The binder, a 113-residue nanobody, covered a largely helical surface of Protein RKD1-like from Pentapetalae, where charged and polar side chains lay among hydrophobic ones beside a short loop. All structures and effects on binding described here were computed by modelling the interface, and none was measured.

Target sequence: MGYINCGMQRERTRNLTLKEIENYFHLPIEKAAKKMEFSATVVKKICRKYGLSRWPHRKIQSMEKKISNWVESLSSNDPKERARAKKEIENLQREIAKFGEGSSKLGDD

Starting binder sequence: QVQLQESGGGLVQAGGSLRLSCAASGNPYGFRYLGWYRQAPGKEREFVAAIRIDGSTKYADSVKGRFTISRDNAKNTVYLQMNSLKPEDTAVYYCASILSLYWGQGTQVTVSS

Computed backbone of the complex, before any changes:
Amino acid sequence: MGYINCGMQRERTRNLTLKEIENYFHLPIEKAAKKMEFSATVVKKICRKYGLSRWPHRKIQSMEKKISNWVESLSSNDPKERARAKKEIENLQREIAKFGEGSSKLGDD
Amino acid sequence: QVQLQESGGGLVQAGGSLRLSCAASGNPYGFRYLGWYRQAPGKEREFVAAIRIDGSTKYADSVKGRFTISRDNAKNTVYLQMNSLKPEDTAVYYCASILSLYWGQGTQVTVSS
């Protein structure tokens, strides 16, 4: 039962929370883990504990690209197109925000 | 969470210039695409300009050639240089985080004839 050396060799002693991890979902997991000063294995383990089966970087990246495309329509001379672009951007922003609201929503594909 | 603090508004004569600043703090995700909207009395808030972290820009047609957006990534600060101001530019100018749509409190720009 004595695993005497395990805990004393780590530089970090703080608990890594899902809320902290959520700030880095827009990055590839290896980069996110490096910024948080944890291994990707530890980050994945915490995410699974809270129900996240997939790291959401690619999904967020896809939505960011759609927002960028809609920003082009904010300069349209057609008021209907400007209004549609505003609505679509707001919808995509809300979808991205869901990745910061809890693990149960991160499992929905 | 992103906090956005605007400054630099004021009263200026037509043909004059102003420079707005917006300091961003909080979640770094929100600093990747920053911009400006404005709202004149009785009108809907409208897009003015935006700038990505890589420096690429987008402008509304009504301000193109007169306004220049820029950023200092070390300070997470965005600037709007407004030249050749017209009374039609009178509005409250809001800094915004485009990917997360957080807003500042706004800064008043008044252009007199």

Residues are numbered sequentially along each chain, without an antibody numbering scheme. In the starting design, the binder's CDR1 loop reached target Asn23, His26, Ile60, Glu64, Val71 and Ile96. CDR2 met target Ser68, Glu72 and Ser75, CDR3 met Glu64, Ile67 and Gln93, and the binder's framework residue Phe47 rested against target Leu74. Each candidate was made from the best design so far and compared with it. All edits refer to binder residues.

## Candidate 1: Leu101→Val

The Leu101→Val variant in CDR3 was expected to bind more tightly than the starting design. Leucine had lain against target Gln93, whereas the shorter valine only grazed it. This reduced contact did not explain the gain. Val101 was carried forward.

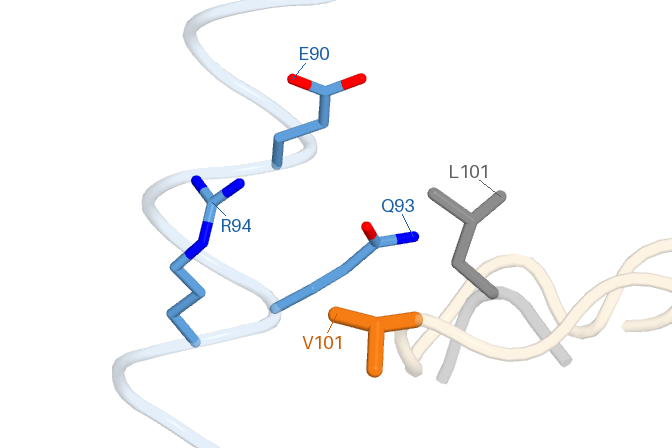
Leu101→Val, with the old side chain in gray, the new one in orange and target Glu90, Gln93 and Arg94 in blue. Dashes in these pictures mark polar contacts in a single prediction; only those that persist from model to model count as bonds in the text.

## Candidate 2: Tyr33→Ile

Introducing Tyr33→Ile into CDR1 sharply decreased the predicted affinity. Tyrosine had only brushed target Ser68 and Val71, yet with the smaller, branched isoleucine the binder could not be placed reliably. Such light contacts did not account for so large a loss, and Tyr33 stayed.

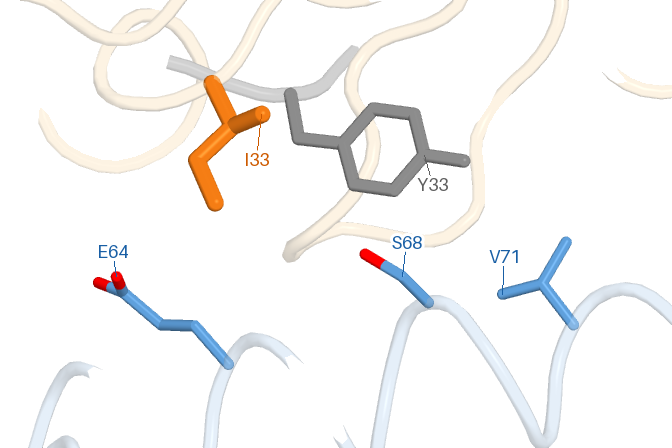
Tyr33→Ile near target Glu64, Ser68 and Val71.

## Candidate 3: Leu99→Gly

Bearing Leu99→Gly in CDR3, the binder was predicted to bind far less strongly. Leucine had nestled against target Glu64 and Ile67, and without it no dependable binding position emerged. Glycine probably both removed hydrophobic cover from the target helix and loosened the binder's loop. The edit was dropped.

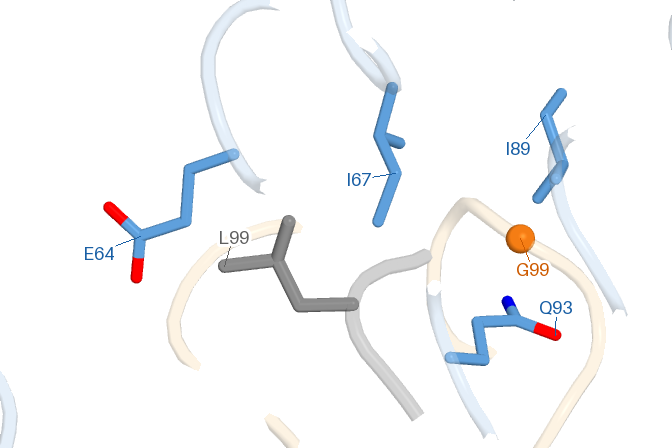
Leu99→Gly, laid onto the earlier design's pose, with target Glu64, Ile67, Ile89 and Gln93.

## Candidate 4: Pro28→Leu, Tyr29→Leu, Leu99→Pro, Ser100→Asp

Predicted affinity following Pro28→Leu and Tyr29→Leu in CDR1, with Leu99→Pro and Ser100→Asp in CDR3, turned out much lower. Pro28 had made no steady contact, but Tyr29 had lain against target His26, Ile60, Glu64 and Ile96 and hydrogen-bonded to Glu64. Leu99 had covered target Glu64 and Ile67, and Ser100 had formed a backbone hydrogen bond to target Gln93. The modelled arrangement became uncertain, perhaps because both loops were disturbed at once. No single edit could be blamed, and none was kept.

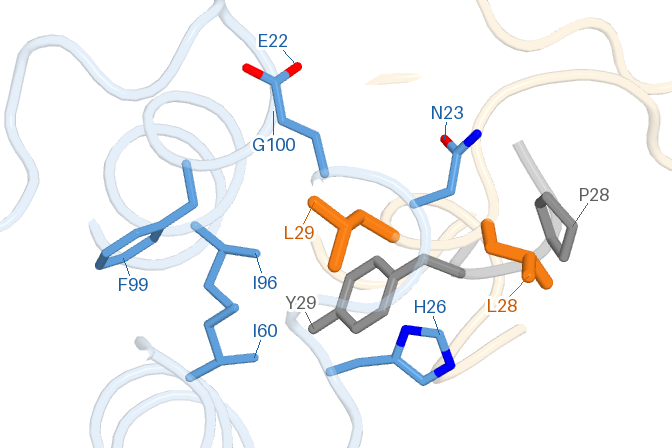
Tyr29→Leu and Pro28→Leu near target Glu22, Asn23, His26, Ile60 and Ile96.

## Candidate 5: Tyr33→His

Following Tyr33→His, the complex showed impaired binding in the prediction. Histidine sat more firmly against target Ser68 than tyrosine had, but lost the faint contact with Val71. A smaller, more polar ring may have suited this partly hydrophobic spot less well, although the contacts gave no clear answer. Tyr33 was retained.

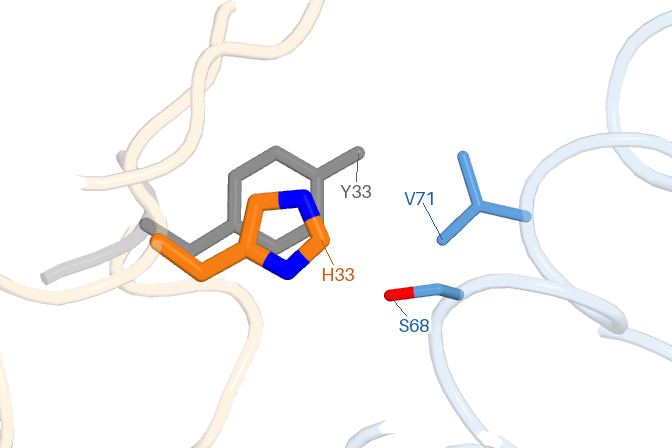
Tyr33→His beside target Ser68 and Val71.

## Candidate 6: Val101→Gln

The Val101→Gln variant was expected to bind more tightly than the best design so far. The longer glutamine restored close contact with target Gln93. Contact alone could not be the reason, since leucine had also reached that residue and fared worse than valine. A polar amide may simply have suited the polar surroundings. Gln101 was carried forward.

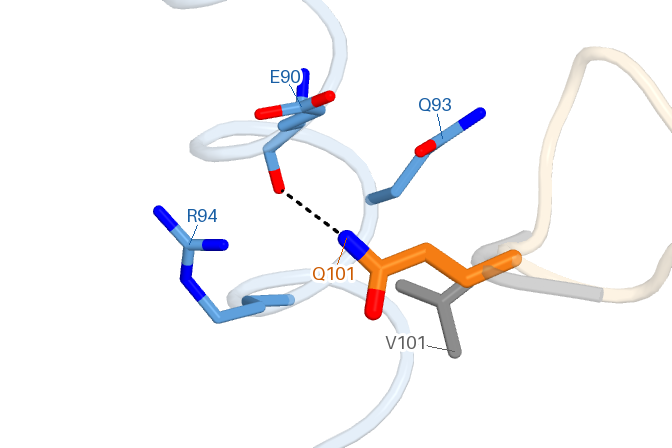
Val101→Gln with target Glu90, Gln93 and Arg94.

## Candidate 7: Arg32→Met

Introducing Arg32→Met into CDR1 greatly decreased the computed affinity. Methionine still lay against target His26, as arginine had, but being uncharged it lost the salt bridge to target Glu64. The charge pair therefore appeared to be the valuable interaction, and Arg32 stayed.

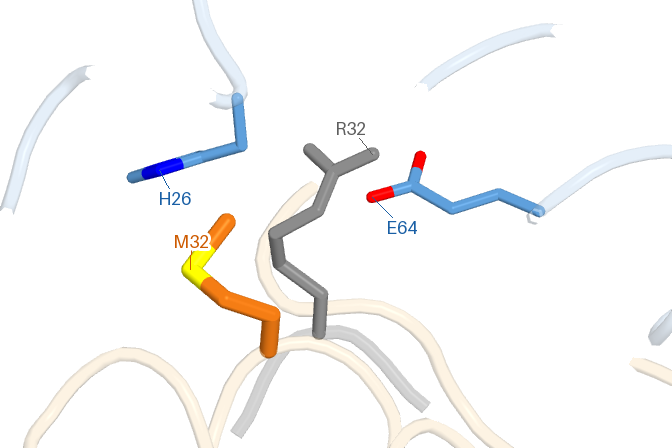
Arg32→Met with target His26 and Glu64.

## Candidate 8: Arg32→Pro

Bearing Arg32→Pro, the binder was predicted to bind much less strongly. The contact with target His26 and the salt bridge to Glu64 gave way to an unresolved binding position. Proline lacked arginine's reach and charge, and its ring may also have strained the CDR1 backbone. It was not adopted.

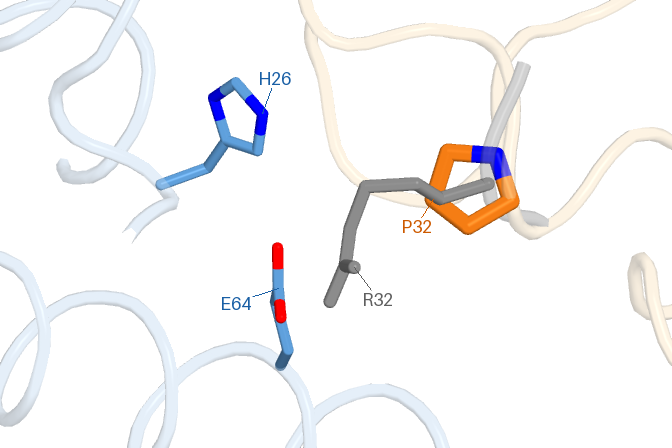
Arg32→Pro near target His26 and Glu64.

## Candidate 9: Tyr29→Phe, Tyr59→Ser, Ile98→Asn, Leu99→Met

Modelled affinity following Tyr29→Phe, Tyr59→Ser, Ile98→Asn and Leu99→Met turned out far lower, and the binder's placement was unreliable. Phenylalanine lacked the hydroxyl with which Tyr29 could bond to target Glu64, while Tyr59 in CDR2 had only skimmed target Ser75. In CDR3, asparagine made position 98 polar beside its backbone bond to target Gln93, and methionine put a more flexible chain where leucine had met Glu64 and Ile67. These effects could not be separated, and the set was discarded.

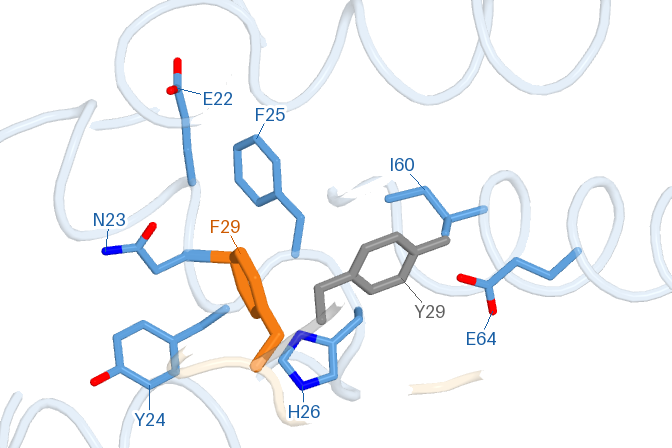
Tyr29→Phe near target Asn23, Phe25, His26, Ile60 and Glu64.

## Candidate 10: Ile98→Gly

Following Ile98→Gly, the complex showed severely impaired predicted binding. Isoleucine's only steady interaction had been a backbone hydrogen bond to target Gln93, which glycine could in principle also make, yet no convincing complex formed. The hydrophobic side chain may have helped hold CDR3 in shape for that bond. Ile98 remained.

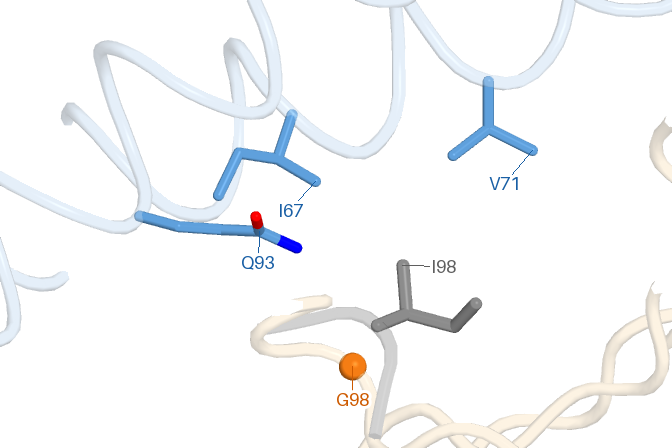
Ile98→Gly, laid onto the earlier design's pose, with target Ile67, Val71 and Gln93.

## Candidate 11: Arg32→Lys

The Arg32→Lys variant was expected to bind about as tightly as the best design so far. Lysine preserved both the contact with target His26 and the salt bridge to Glu64. Set beside methionine and proline, this suggested that the position needed a long, positively charged side chain, though not arginine specifically. With no gain, Arg32 was kept.

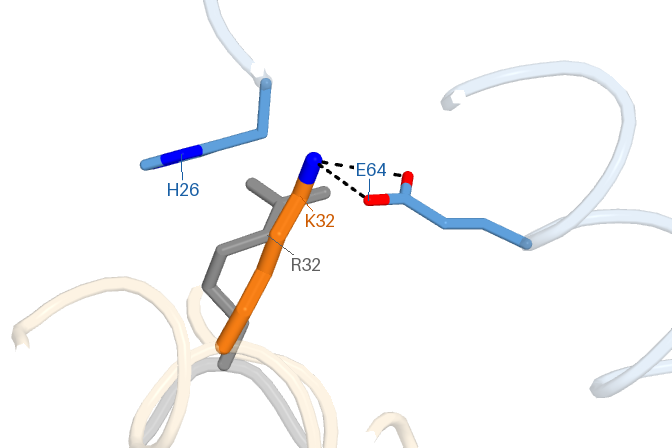
Arg32→Lys with target His26 and Glu64.

## Candidate 12: Tyr29→Phe, Leu99→Gly, Ser100→Arg, Gln101→Asn

Introducing Tyr29→Phe, Leu99→Gly, Ser100→Arg and Gln101→Asn together steeply decreased the predicted affinity and left the binding position in doubt. The edits removed the hydroxyl near target Glu64, stripped the leucine from Ile67 and changed the residues at Gln93. Leu99→Gly had been very damaging alone and might have sufficed here, so little could be learned about the others. All were dropped.

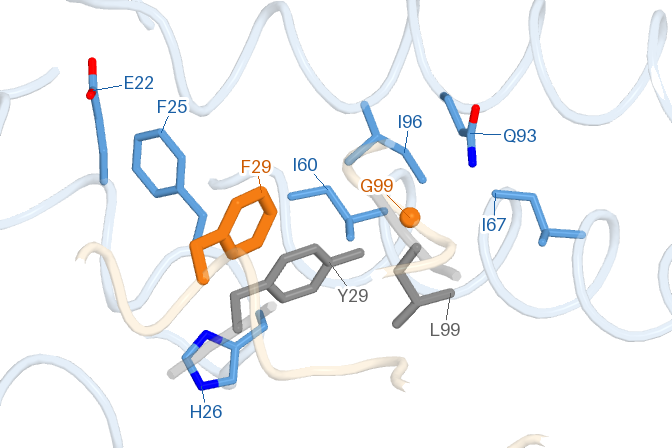
Tyr29→Phe and Leu99→Gly with target His26, Ile60, Ile67, Gln93 and Ile96.

## Candidate 13: Lys58→Arg

Bearing Lys58→Arg in CDR2, the binder was predicted to bind with essentially unchanged strength. Arginine retained lysine's contacts with target Val71 and Glu72, including the salt bridge to Glu72, but lost a hydrogen bond to the backbone of target Ser68. That bond apparently counted for little. Lys58 stayed.

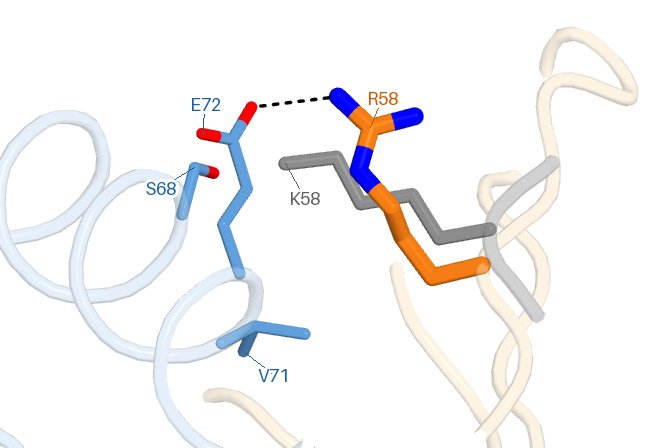
Lys58→Arg with target Ser68, Val71 and Glu72.

## Candidate 14: Ile98→Asp

Computed affinity following Ile98→Asp turned out much lower. Isoleucine's backbone had bonded to target Gln93, but with aspartate the binder found no reliable position. A negative charge was probably costly to bury near hydrophobic target Ile67 and Val71, and, as with glycine, nonpolar bulk was lost. The edit was rejected.

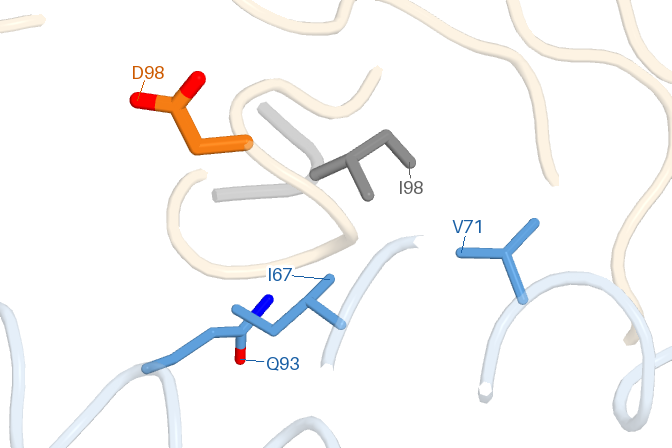
Ile98→Asp, laid onto the earlier design's pose, with target Ile67, Val71 and Gln93.

## Candidate 15: Ile98→Leu

Following Ile98→Leu, the complex showed improved predicted binding. Leucine kept the backbone hydrogen bond to target Gln93 and also reached target Val71. Branching farther from the backbone apparently let the same hydrophobic bulk fit the target better. Leu98 was carried forward.

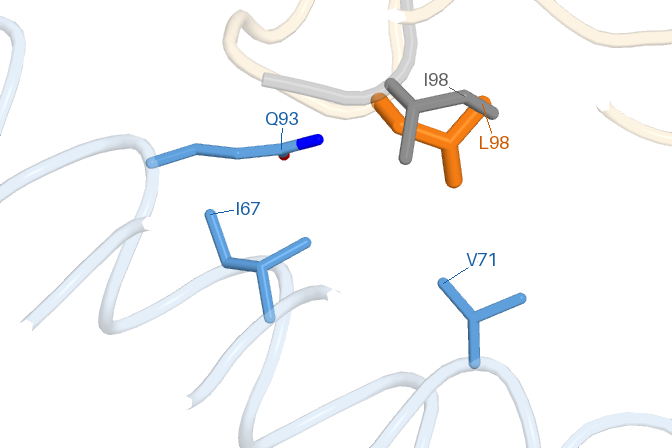
Ile98→Leu with target Ile67, Val71 and Gln93.

## Candidate 16: Tyr29→Arg, Tyr59→Arg, Ser97→Thr, Ser100→Glu

The variant combining Tyr29→Arg, Tyr59→Arg, Ser97→Thr and Ser100→Glu was expected to bind far more weakly than the best design so far, and its placement was uncertain. Arginine replaced both the ring lying against target Ile60 and Ile96 and the one skimming Ser75. Both serines had formed backbone hydrogen bonds to target Gln93. A charge at the partly hydrophobic site of position 29 was one plausible cause, but it was not isolated. None of the edits was kept.

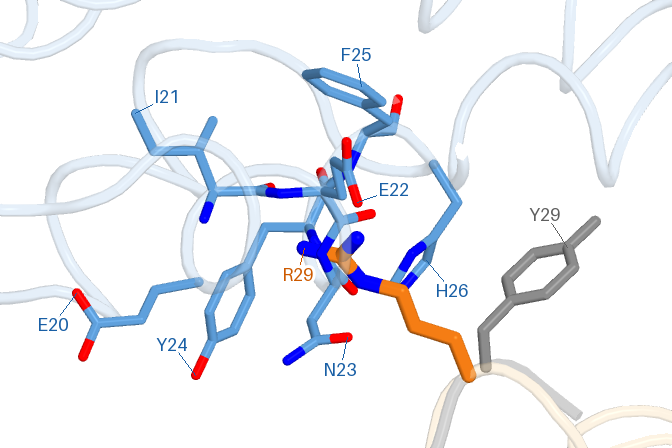
Tyr29→Arg, laid onto the earlier design's pose, with target Glu22, Asn23, Phe25 and His26.

## Candidate 17: Tyr29→Trp, Gly30→Leu, Tyr33→Ile, Lys58→Asn

Introducing Tyr29→Trp, Gly30→Leu, Tyr33→Ile and Lys58→Asn increased the predicted affinity. Tryptophan gave up tyrosine's interactions with target Glu64 but kept His26, Ile60 and Ile96, extended to Asn23 and Phe25, and hydrogen-bonded to the backbone of Glu22. Leu30 lightly touched target Ile96, where glycine had made no steady contact. Tyr33 had by then settled against target Ser68 and Val71, and isoleucine kept only Ser68. Asn58 stayed against target Val71 and Glu72 without the salt bridge.

Neighbouring binder residues also shifted. Asn27 and Pro28 came to rest against target Asn23, Arg32 moved its close contact from His26 to Glu64, and Phe47 lost contact with Val71. The larger indole ring may have helped reseat CDR1, but the gain could be credited only to the whole set. All four edits were carried forward, including Tyr33→Ile, which had been very unfavorable alone.

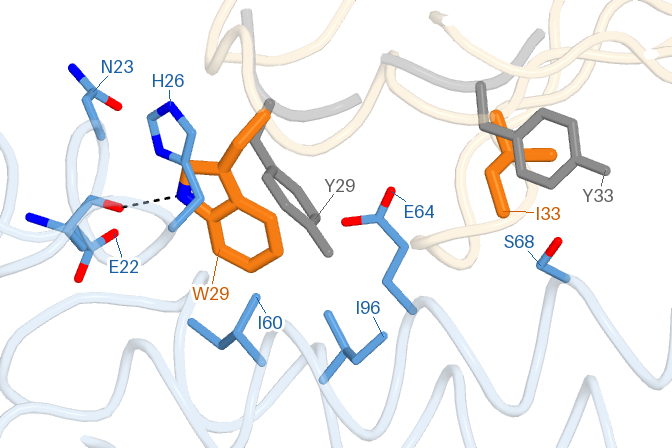
Tyr29→Trp and Tyr33→Ile with target Glu22, Asn23, His26, Ile60, Glu64, Ser68 and Ile96.

## Candidate 18: Ile33→Tyr

Bearing the reversion Ile33→Tyr, the binder was predicted to bind less strongly. Tyrosine added target Ile67 and Val71 to the Ser68 contact, and binder Phe47 regained Val71. However, binder Arg32 no longer lay against target Glu64, Arg52 lost its hydrogen bond to the Ser68 backbone, and Asn58 left Glu72. In this setting the ring apparently displaced its neighbours. The preference seen in candidate 2 had reversed, so the better residue depended on the surrounding sequence. Ile33 was retained.

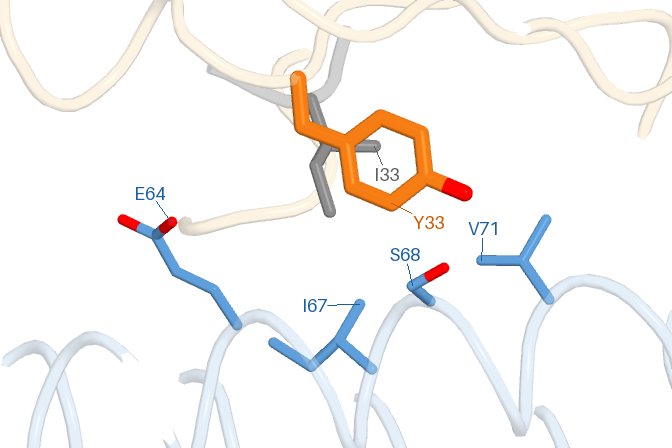
Ile33→Tyr with target Glu64, Ile67, Ser68 and Val71.

## Candidate 19: Pro28→Asn

Predicted affinity following Pro28→Asn turned out about the same. Proline had rested against target Asn23, whereas asparagine made no lasting contact, so this interaction at the edge of the site seemed dispensable. Pro28 stayed.

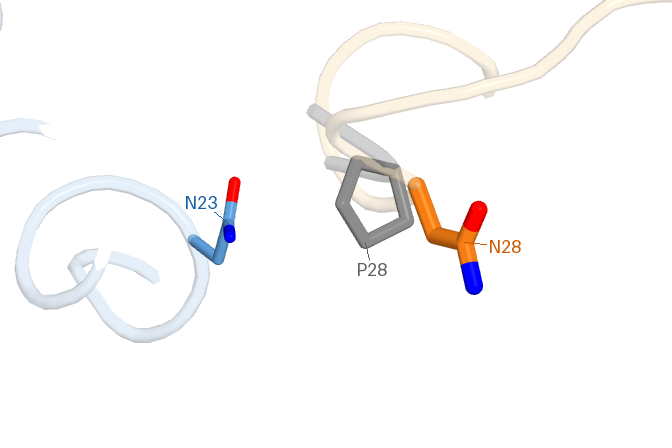
Pro28→Asn near target Asn23.

## The final design and the target's preferences

The best design overall was candidate 17, which differed from the start by Tyr29→Trp, Gly30→Leu, Tyr33→Ile, Lys58→Asn, Ile98→Leu and Leu101→Gln. Its interface was modelled with confidence, and it was predicted to bind far more tightly than the starting design.

Final binder sequence: QVQLQESGGGLVQAGGSLRLSCAASGNPWLFRILGWYRQAPGKEREFVAAIRIDGSTNYADSVKGRFTISRDNAKNTVYLQMNSLKPEDTAVYYCASLLSQYWGQGTQVTVSS

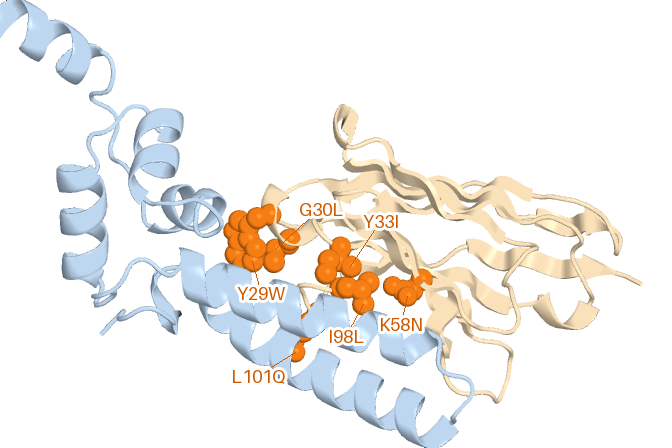
The whole final complex, with the target in pale blue, the binder in pale orange and side chains that differ from the start as orange spheres.

In CDR1, the predictions favored a long, positively charged side chain at binder position 32, arginine or lysine, paired with target Glu64. Every improved design also had a large aromatic residue at position 29 against target His26, Ile60 and Ile96, finally tryptophan, although that position was never edited alone. At position 33, beside target Ser68, tyrosine was favored in the original setting and isoleucine alongside Trp29, Leu30 and Asn58.

In CDR3, the predictions favored leucine at position 98 against target Val71 and leucine at 99 against Glu64, Ile67 and Ile96, with the backbone of positions 98 and 100 bonded to target Gln93. Glutamine was preferred at 101, though it had no steady contact in the final model. Binder Arg52, Tyr59 and Phe47 completed the interface at target Ser68, Ser75 and Leu74 without being tested individually. Position 28 tolerated asparagine, and position 58 did not need a salt bridge in the final setting.

The changes to avoid, according to the predictions, were loss of the positive charge at binder position 32, glycine at 98 or 99, and an acidic side chain at 98.